# An antibody Fv against histone H1, side chain by side chain

## The starting design and how it sat

We began with an antibody Fv, a pair of heavy and light variable domains, set against histone H1 from a fungus of uncertain classification.

The starting design: VH: EVQLQESGPSLVKPSQTLSLTCSVTGDSITRRIWSWIRKFPGNKLEYMGYINQGGSTGYHPSLKSRISITRDTSKNQYYLQLNSVTTEDTATYYCARSSFEYWGQGTSVTVSS VL: DIVLTQSPATLSVTPGDSVSLSCRASQSVDLLLHWYQQKSHESPRLLIKYADERASGIPSRFSGSGSGTDFTLSINSVETEDFGMYFCQQRDLQLNTFGGGTKLEIK

The target: MARGSPAKSKKQASPPSHPKYEDMIRDAIVALKERKGSSRQAIKKYILNTYKLPDNAVTNNRLKLAITKGVDKGTFSFVNGKYSS

A model of the two together, with the target as the first chain:
């Protein structure tokens, strides 16, 4: 059996869209449970693996933008190079 | 609504310490990153430094030997100290919250003998 | 240190003209670039955040574009209240820098 099916049903639908980047970042921080917070690279690694996202410039830029916005809104804290929620 | 207001002296003599206060209402200073920025004669802006949610600071390299940013969370205020000022420190000083949608009105400081 | 170079230094226009202001970064700042207007005797006013998002209350004649090292602020049909200084700022979570500014003045 292939993962491919008919145009509508032979090809399974694309994987479900990922959550918003802000939510994926929060999930990563919670899951990593690092006492002093998580680095951006650790958060990125978790997100790429968990949500099956490509490691490319678009994903990296969206992640960097969302984490910066989250700090600006107070959703995340940024202390000593590490992020916490 | 978030509001920031600078206060402090308008005239400081060379070699003295410039001390400014930013009073914040409408937000907690422990939830954001807070900055000091100054504008020189000639309309040049300089980012001086910040204090973050945890109270850690970062400073512009050219100022690092003489700048200090501190806070008092019970008063919801944060402070700028700039040691050993010269006439080149004459500027309008602003406090601002990260994302920079909120700025104080600015306070003009002249360094003159 | 990231250097932001704004050009032109001065732009003289007539109300109704459309203009573009340039900000160039010495190394990539991705989308983390803001634009400000500052009129005489006022605090800076955030116009555009994160390269292309208008800040609250900013008229639609202002728009931003670009990513990486090259950014543009566009003003469609300049109005008399638009004259003043315009600054770009790279937004790093630790330290920021500002461009040298562009003065928009009446011809």
């Amino acid at each position: 059996m292939a993962r491919g099916s008919p145009a509508k049903s032979k090809k399974q639908a694309s994987p479900p869209s990922h959550p918003k980047y802000e939510d994926m970042i929060r999930d990563a921080i919670v899951a990593l449970k690092e006492r002093k917070g998580s680095s951006r690279q650790a958060i990125k690694k978790y997100i790429l693996n968990t949500y099956k996202l490509p490691d490319n410039a678009v994903t990296n830029n969206r992640l960097k933008l969302a984490i910066t916005k989250g700090v600006d809104k107070g959703t995340f804290s940024f202390v000593n190079g590490k992020y916490s929620s | 609504e978030v509001q920031l207001q600078e206060s402090g002296p308008s005239l400081v003599k060379p070699s003295q310490t410039l001390s400014l206060t930013c009073s914040v209402t409408g937000d907690s200073i422990t939830r954001r990153i807070w900055s000091w920025i100054r504008k020189f004669p000639g309309n040049k802006l300089e980012y001086m430094g910040y204090i973050n949610q945890g109270g850690s600071t970062g400073y512009h390299p050219s100022l690092k030997s003489r700048i200090s940013i501190t806070r008092d969370t019970s008063k919801n205020q944060y402070y700028l100290q700039l040691n050993s000022v010269t006439t080149e420190d004459t500027a309008t000083y602003y406090c601002a919250r990260s994302s920079f949608e909120y700025w104080g009105q600015g306070t003009s400081v002249t360094v003159s003998s | 240190d990231i250097v932001l170079t704004q050009s032109p230094a001065t732009l003289s226009v007539t109300p109704g003209d459309s203009v573009s202001l340039s900000c160039r970064a010495s190394q990539s700042v991705d989308l983390l670039l803001h634009w400000y207007q500052q009129k005489s005797h006022e605090s800076p006013r955030l116009l555009i955040k994160y390269a292309d998002e208008r800040a609250s209350g900013i008229p639609s004649r202002f728009s931003g574009s670009g990513s990486g090292t090259d950014f543009t602020l566009s003003i469609n049909s300049v109005e008399t209240e638009d004259f003043g200084m315009y600054f770009c700022q790279q937004r790093d979570l630790q330290l920021n820098t500002f461009g040298g500014g562009t003065k928009l003045e009446i011809k």

Every structure and binding outcome here came from a computer prediction, and none was measured. Numbering runs sequentially along each chain, without an antibody scheme. Binder residues are labelled heavy or light, and all others belong to the target.

The light chain lay along a helical stretch of the histone. Light L32 rested on K64, L65 and T68, while light Y50 covered L65 and K69 and hydrogen-bonded to D72. Salt bridges joined light D30 to K64, light E53 to K69, and light R91 to D72. The heavy chain took over further along, where heavy R32, Q53 and N52 hydrogen-bonded to the target backbone from the end of the helix into a strand.

## CDR-H1 and CDR-L1 along the helix

Step 1 combined heavy R32→V, heavy I33→M and light L32→Y. Following these replacements, the Fv was predicted to bind far more weakly. Heavy R32 had held the backbone of D72 and K73, heavy I33 had leaned on V71, and light L32 had sat on the helix. The variant could not be placed reliably, so no single replacement could be blamed.

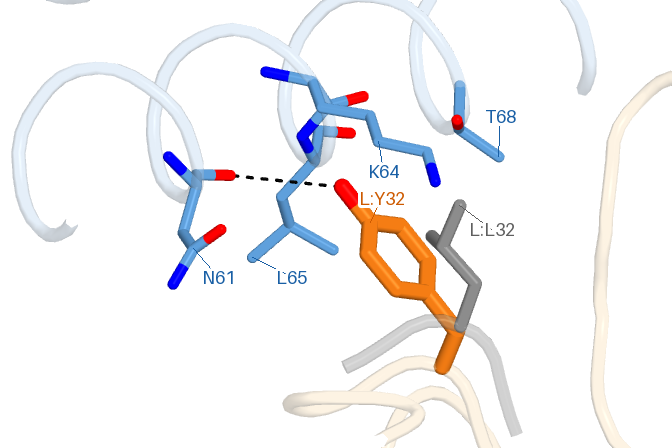
Light L32→Y beside target N61, K64, L65 and T68, with the old side chain gray, the new one orange and the target's residues blue. In every panel, a dashed line is a polar contact in that particular model; the text goes by what most predictions agree on, which may be fewer bonds.

Step 2, again from the start, paired heavy I33→Y with light L32→Y. The modelled interaction suffered badly, and again no trustworthy arrangement emerged. Two aromatic rings may have been too bulky where aliphatic side chains had met the helix, though neither was tested alone.

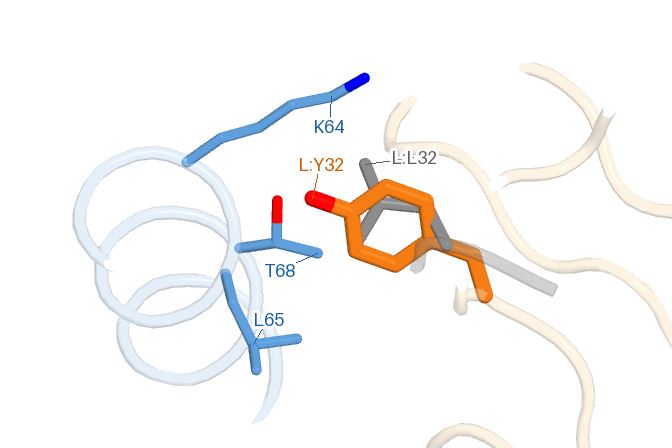
Light L32→Y with target K64, L65 and T68.

## CDR-H3, CDR-L3 and target D72

Step 3 brought heavy S99→G and light L95→P. These yielded a binder expected to grip the target more firmly than the starting design. The serine had pressed against D72, which the glycine only grazed, and neighbouring heavy S98 now hydrogen-bonded to the D72 backbone. Heavy Y50 settled onto F78 and heavy S56 onto V79, while heavy I33 left V71 and light L93 left both V71 and F78.

Light position 95 made no lasting contact either way. Glycine may have made room and proline may have stiffened its loop, but their effects could not be separated. Both entered the baseline, the best design so far.

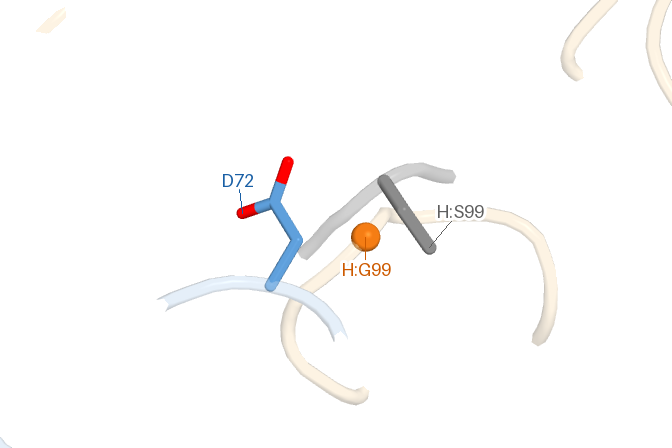
Heavy S99→G next to target D72.

Step 4 tried heavy G99→N, light L31→V and light D92→Y. What they did to predicted binding was reduce it sharply. The asparagine pressed on D72 and the valine on L65, while the tyrosine traded salt bridges with R40 and K64 for packing and a backbone hydrogen bond to K64. Heavy S98 also lost its bond to D72. The added packing perhaps could not repay those polar losses.

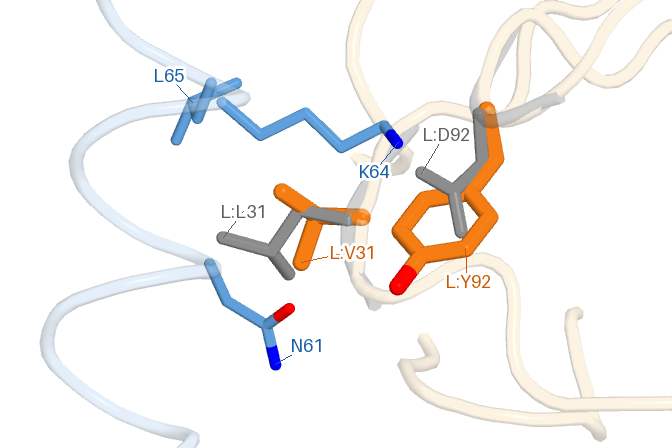
Light D92→Y and light L31→V near target N61, K64 and L65, with the old binder laid onto the new pose.

Step 5 took heavy G99→N alone. According to the prediction, this variant bound far worse than the baseline. It had no dependable placement to inspect, but a reasonable inference was that the loop beside D72 needed glycine's small size or backbone freedom.

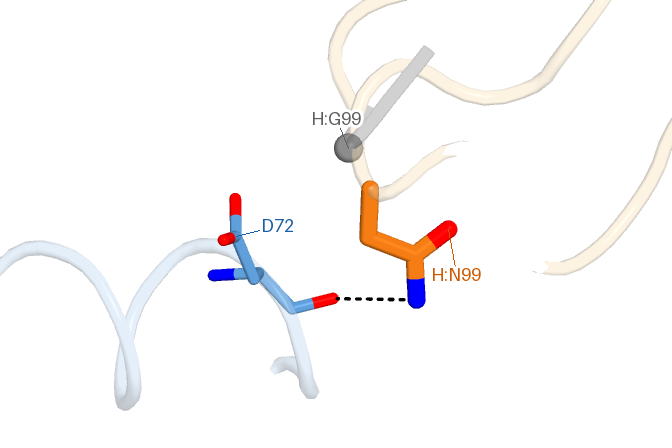
Heavy G99→N next to target D72.

Step 6 was light N96→Y, in CDR-L3. Following this replacement, the Fv was computed to bind about as strongly as before. Neither side chain kept in touch with the histone, which probably explained the indifference. The baseline retained asparagine.

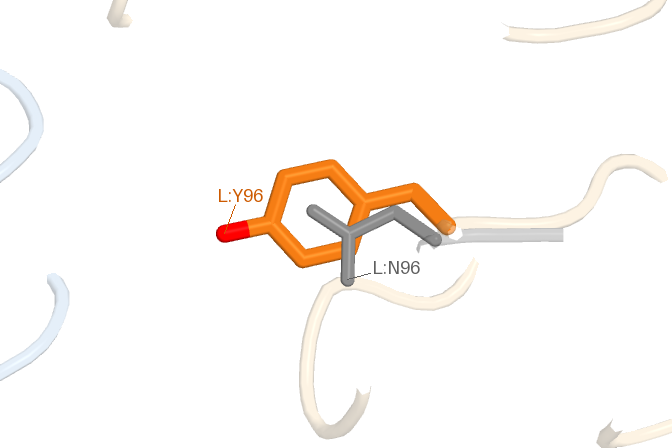
Light N96→Y, with no target residue close enough to draw.

## The light chain and the helix face

Step 7 was light L32→D. The predicted interaction suffered greatly. Leucine had spread across K64, L65 and T68, whereas aspartate merely brushed T68, and the salt bridge from light D92 to R40 disappeared. An acid might seem attractive near lysine, but lysine also has a long hydrocarbon stem, and this patch apparently called for a nonpolar partner.

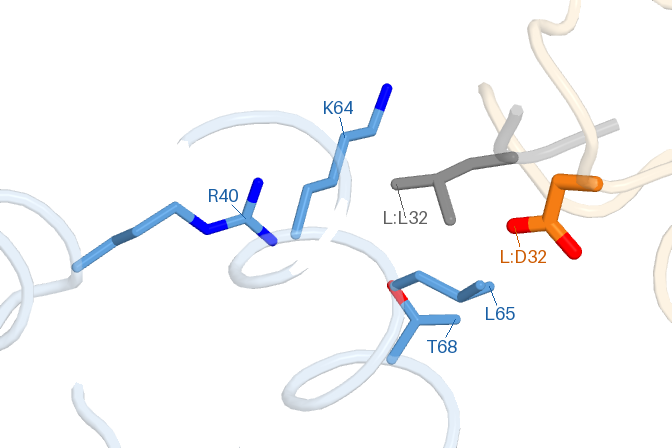
Light L32→D among target R40, K64, L65 and T68.

Step 8 combined heavy G99→L, light R91→H and light L93→F. The resulting binder was predicted to grip far less firmly than the baseline. Histidine replaced the salt bridge to D72 with a hydrogen bond and some packing on T68. The heavy-chain leucine only grazed D72, as glycine had, and phenylalanine lost a faint contact with R40. Heavy-chain packing on F78 and V79 went too. Given step 5, losing the glycine was a plausible contributor.

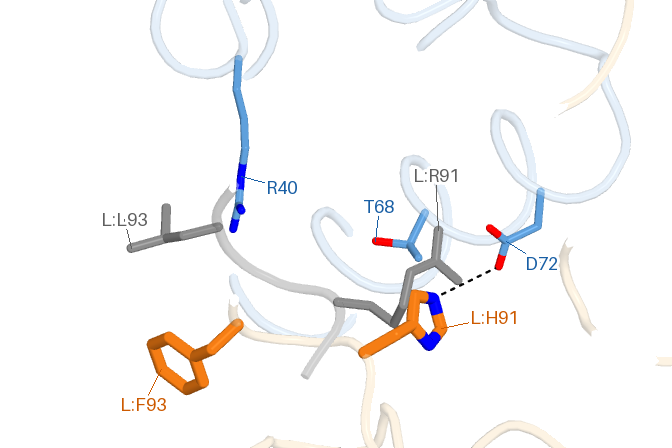
Light R91→H and light L93→F with target R40, T68 and D72.

Step 9 reversed a charge in CDR-L2 with light E53→R. Its effect on modelled binding was a steep drop. Glutamate had formed a salt bridge with K69, and arginine put a positive charge beside that same lysine. Attraction turning into repulsion was the likely cause.

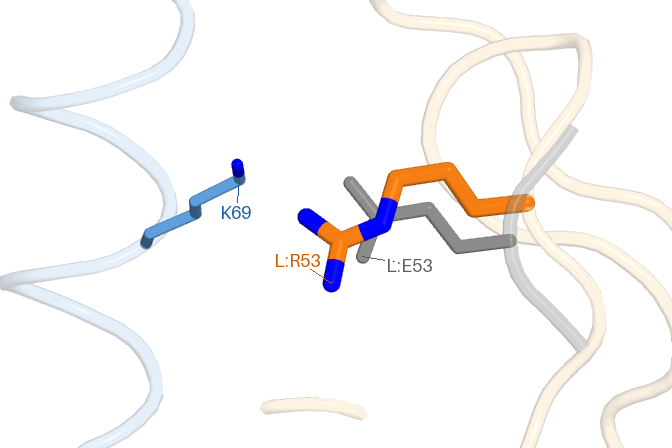
Light E53→R beside target K69.

## CDR-H2 and the strand

Step 10 paired heavy N52→I with light L93→E. The prediction had this variant binding worse than the baseline. Isoleucine lay against S77 and V79 but could not make asparagine's hydrogen bond to the F78 backbone. The glutamate found no regular partner, although leucine had skimmed R40. The lost hydrogen bond may have mattered, but either replacement could have been responsible.

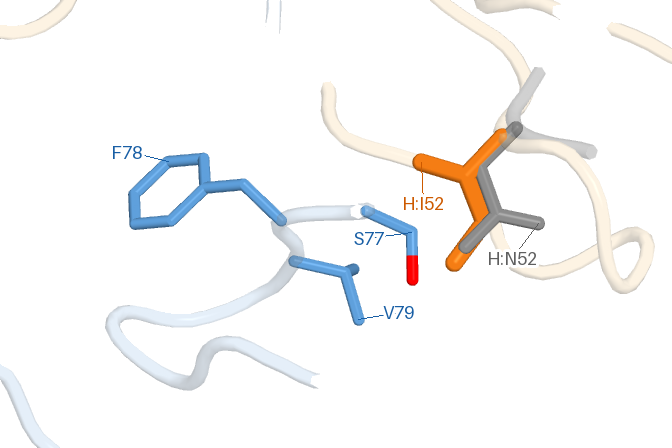
Heavy N52→I against target S77, F78 and V79.

## Across the light-chain loops

Step 11 combined heavy G99→N, light L32→V and light Y50→M. Following these replacements, expected binding was far weaker, and the Fv's position became uncertain. The leucine and tyrosine had together covered much of the helix face. However, the asparagine had already been damaging alone, so this step said little about valine or methionine.

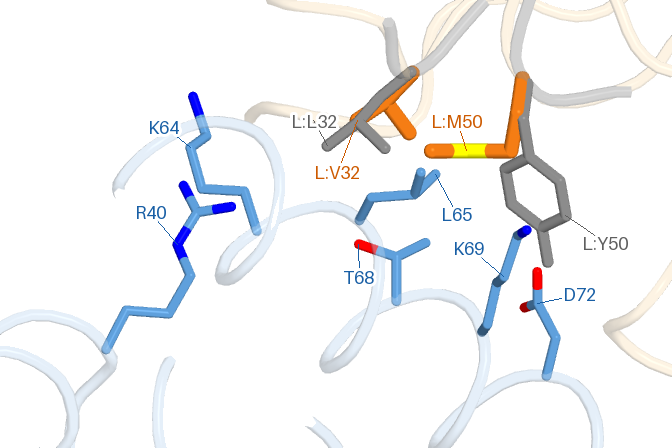
Light Y50→M and light L32→V with target R40, K64, L65, T68, K69 and D72, the variant laid onto the earlier design's pose.

Step 12 was light L32→K. The computed interaction suffered severely, leaving no reliable complex to examine. Lysine would have brought a positive charge to where leucine met K64, L65 and T68. With both charges now faring poorly here, the shared problem seemed to be loss of a nonpolar fit.

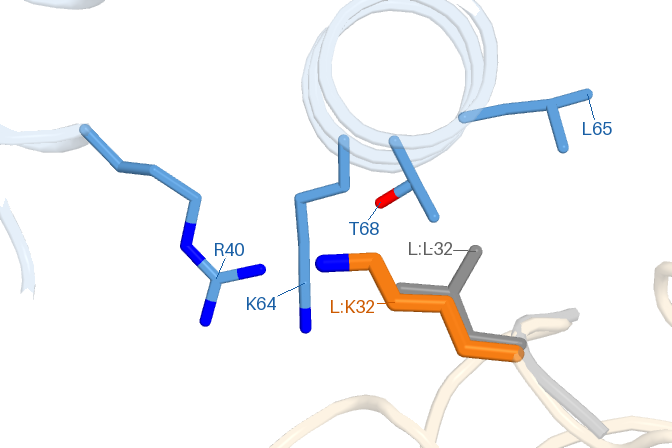
Light L32→K with target R40, K64, L65 and T68, the variant laid onto the earlier design's pose.

Step 13 was light L93→R. What this did to predicted binding was reduce it. Leucine had only skimmed R40, and arginine made no persistent contact. Yet light D92 lost its salt bridge to R40, light D30 came off N61, and heavy Y50 came off F78. The cost therefore looked indirect, perhaps a shift in how the Fv sat.

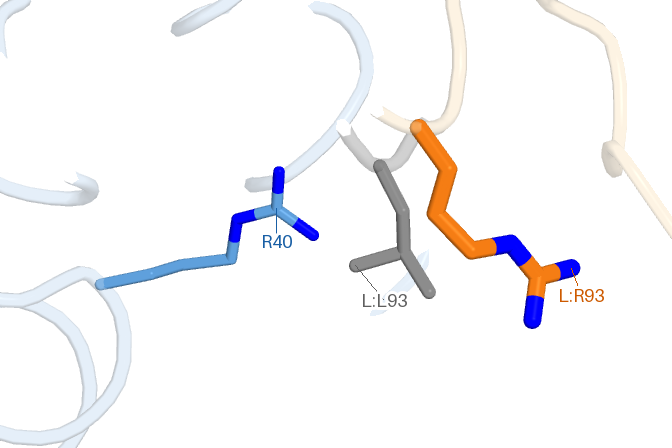
Light L93→R near target R40.

Step 14 was light Y50→H. According to the prediction, it bound much like the baseline. Histidine still covered L65 and K69 but lacked the hydrogen bond to D72, which gained one from the heavy G99 backbone. Light L32 slipped off T68. A flat ring seemed sufficient here, even without the hydroxyl, but tyrosine stayed in the baseline.

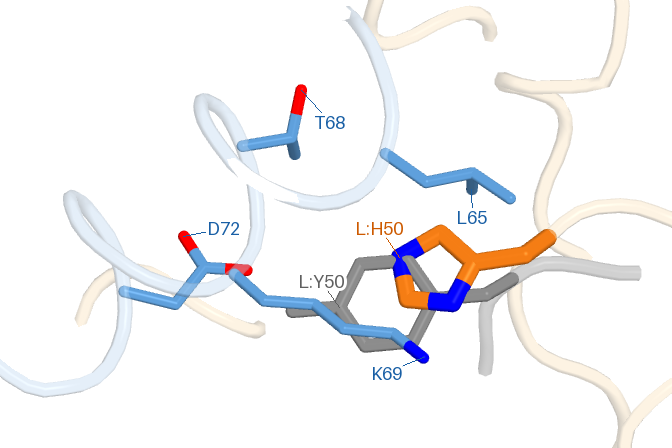
Light Y50→H with target L65, T68, K69 and D72.

## The heavy chain and the target backbone

Step 15 was heavy R32→G. With this replacement, the Fv was predicted to bind far more weakly. Arginine had lain against K73 and hydrogen-bonded to its backbone, and glycine did neither. Heavy Q53 also lost its bond to F76, and packing on F78 and V79 fell away. A helix end exposes carbonyl oxygens that suit arginine, so this contact may have anchored the neighbouring loop as well.

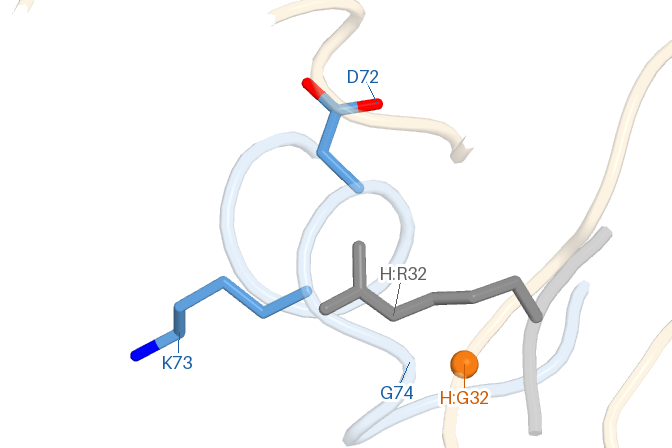
Heavy R32→G beside target D72, K73 and G74.

Step 16 was heavy S56→E, in CDR-H2. The modelled interaction benefited. Serine had rested on V79 alone, while glutamate also reached N80 and hydrogen-bonded to its backbone. No salt bridge appeared, so the advantage probably lay in a longer hydrogen-bond acceptor. Elsewhere, heavy R32 added G74, heavy I33 regained V71, heavy Y50 left F78, and heavy G99 took over from heavy S98 in bonding to D72. Glutamate joined the baseline.

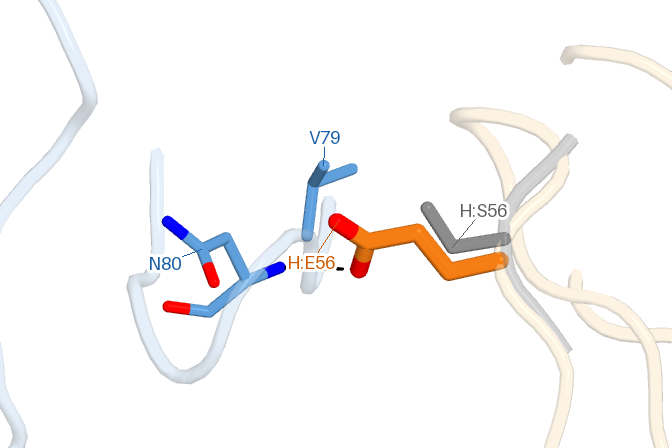
Heavy S56→E with target V79 and N80, the old binder laid onto the new pose.

## CDR-L1 and CDR-L3 beside the helix

Step 17 combined light L31→Q, light R91→I and light L93→K. They yielded a binder predicted to grip more firmly than the baseline, and all three were kept. Glutamine grazed L65 as leucine had. Isoleucine gave up the salt bridge to D72, only brushing it and T68, and lysine placed a like charge near K64 where leucine had made no stable contact. Heavy S98 recovered its hold on D72 from heavy G99, while light L32 came off K64 and L65. These contacts did not explain the gain, and no replacement could be credited alone.

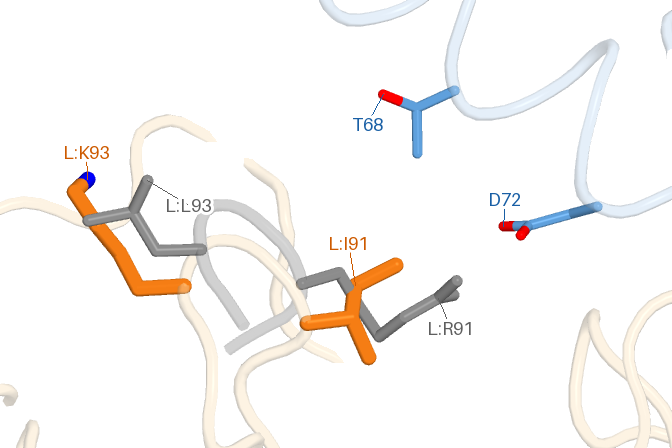
Light R91→I and light L93→K with target T68 and D72.

## The interface as a whole

That design was the best overall, with predicted binding far better than at the start. It carried heavy S56→E and S99→G, together with light L31→Q, R91→I, L93→K and L95→P.

The final design: VH: EVQLQESGPSLVKPSQTLSLTCSVTGDSITRRIWSWIRKFPGNKLEYMGYINQGGETGYHPSLKSRISITRDTSKNQYYLQLNSVTTEDTATYYCARSGFEYWGQGTSVTVSS VL: DIVLTQSPATLSVTPGDSVSLSCRASQSVDQLLHWYQQKSHESPRLLIKYADERASGIPSRFSGSGSGTDFTLSINSVETEDFGMYFCQQIDKQPNTFGGGTKLEIK

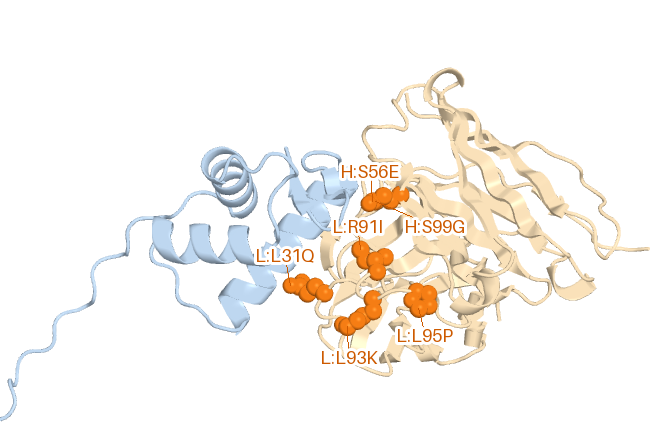
The whole final complex, with the target pale blue, the binder pale orange and side chains that differ from the start as orange spheres.

So what did this histone want from a binder? On the heavy side, the predictions favored polar side chains able to reach its backbone: arginine at heavy 32 for the helix end, and glutamate at heavy 56 for N80. Heavy N52 and Q53 bonded to the stretch between, though neither was tested alone. Beside D72, they favored glycine at heavy 99, with heavy S98 supplying a hydrogen bond.

On the light side, they favored leucine at light 32, a tyrosine or histidine ring at light 50, and an acid at light 53 facing K69. Light D30 and D92 likewise paired with K64. The salt bridge from light 91 was dispensable, at least in combination with other replacements.

The predictions argued against a charge at light 32, arginine at light 53 or 93, asparagine at heavy 99, and removing the side chain at heavy 32. Tyrosine at light 32 was also suspect, although it was only ever tried alongside other replacements.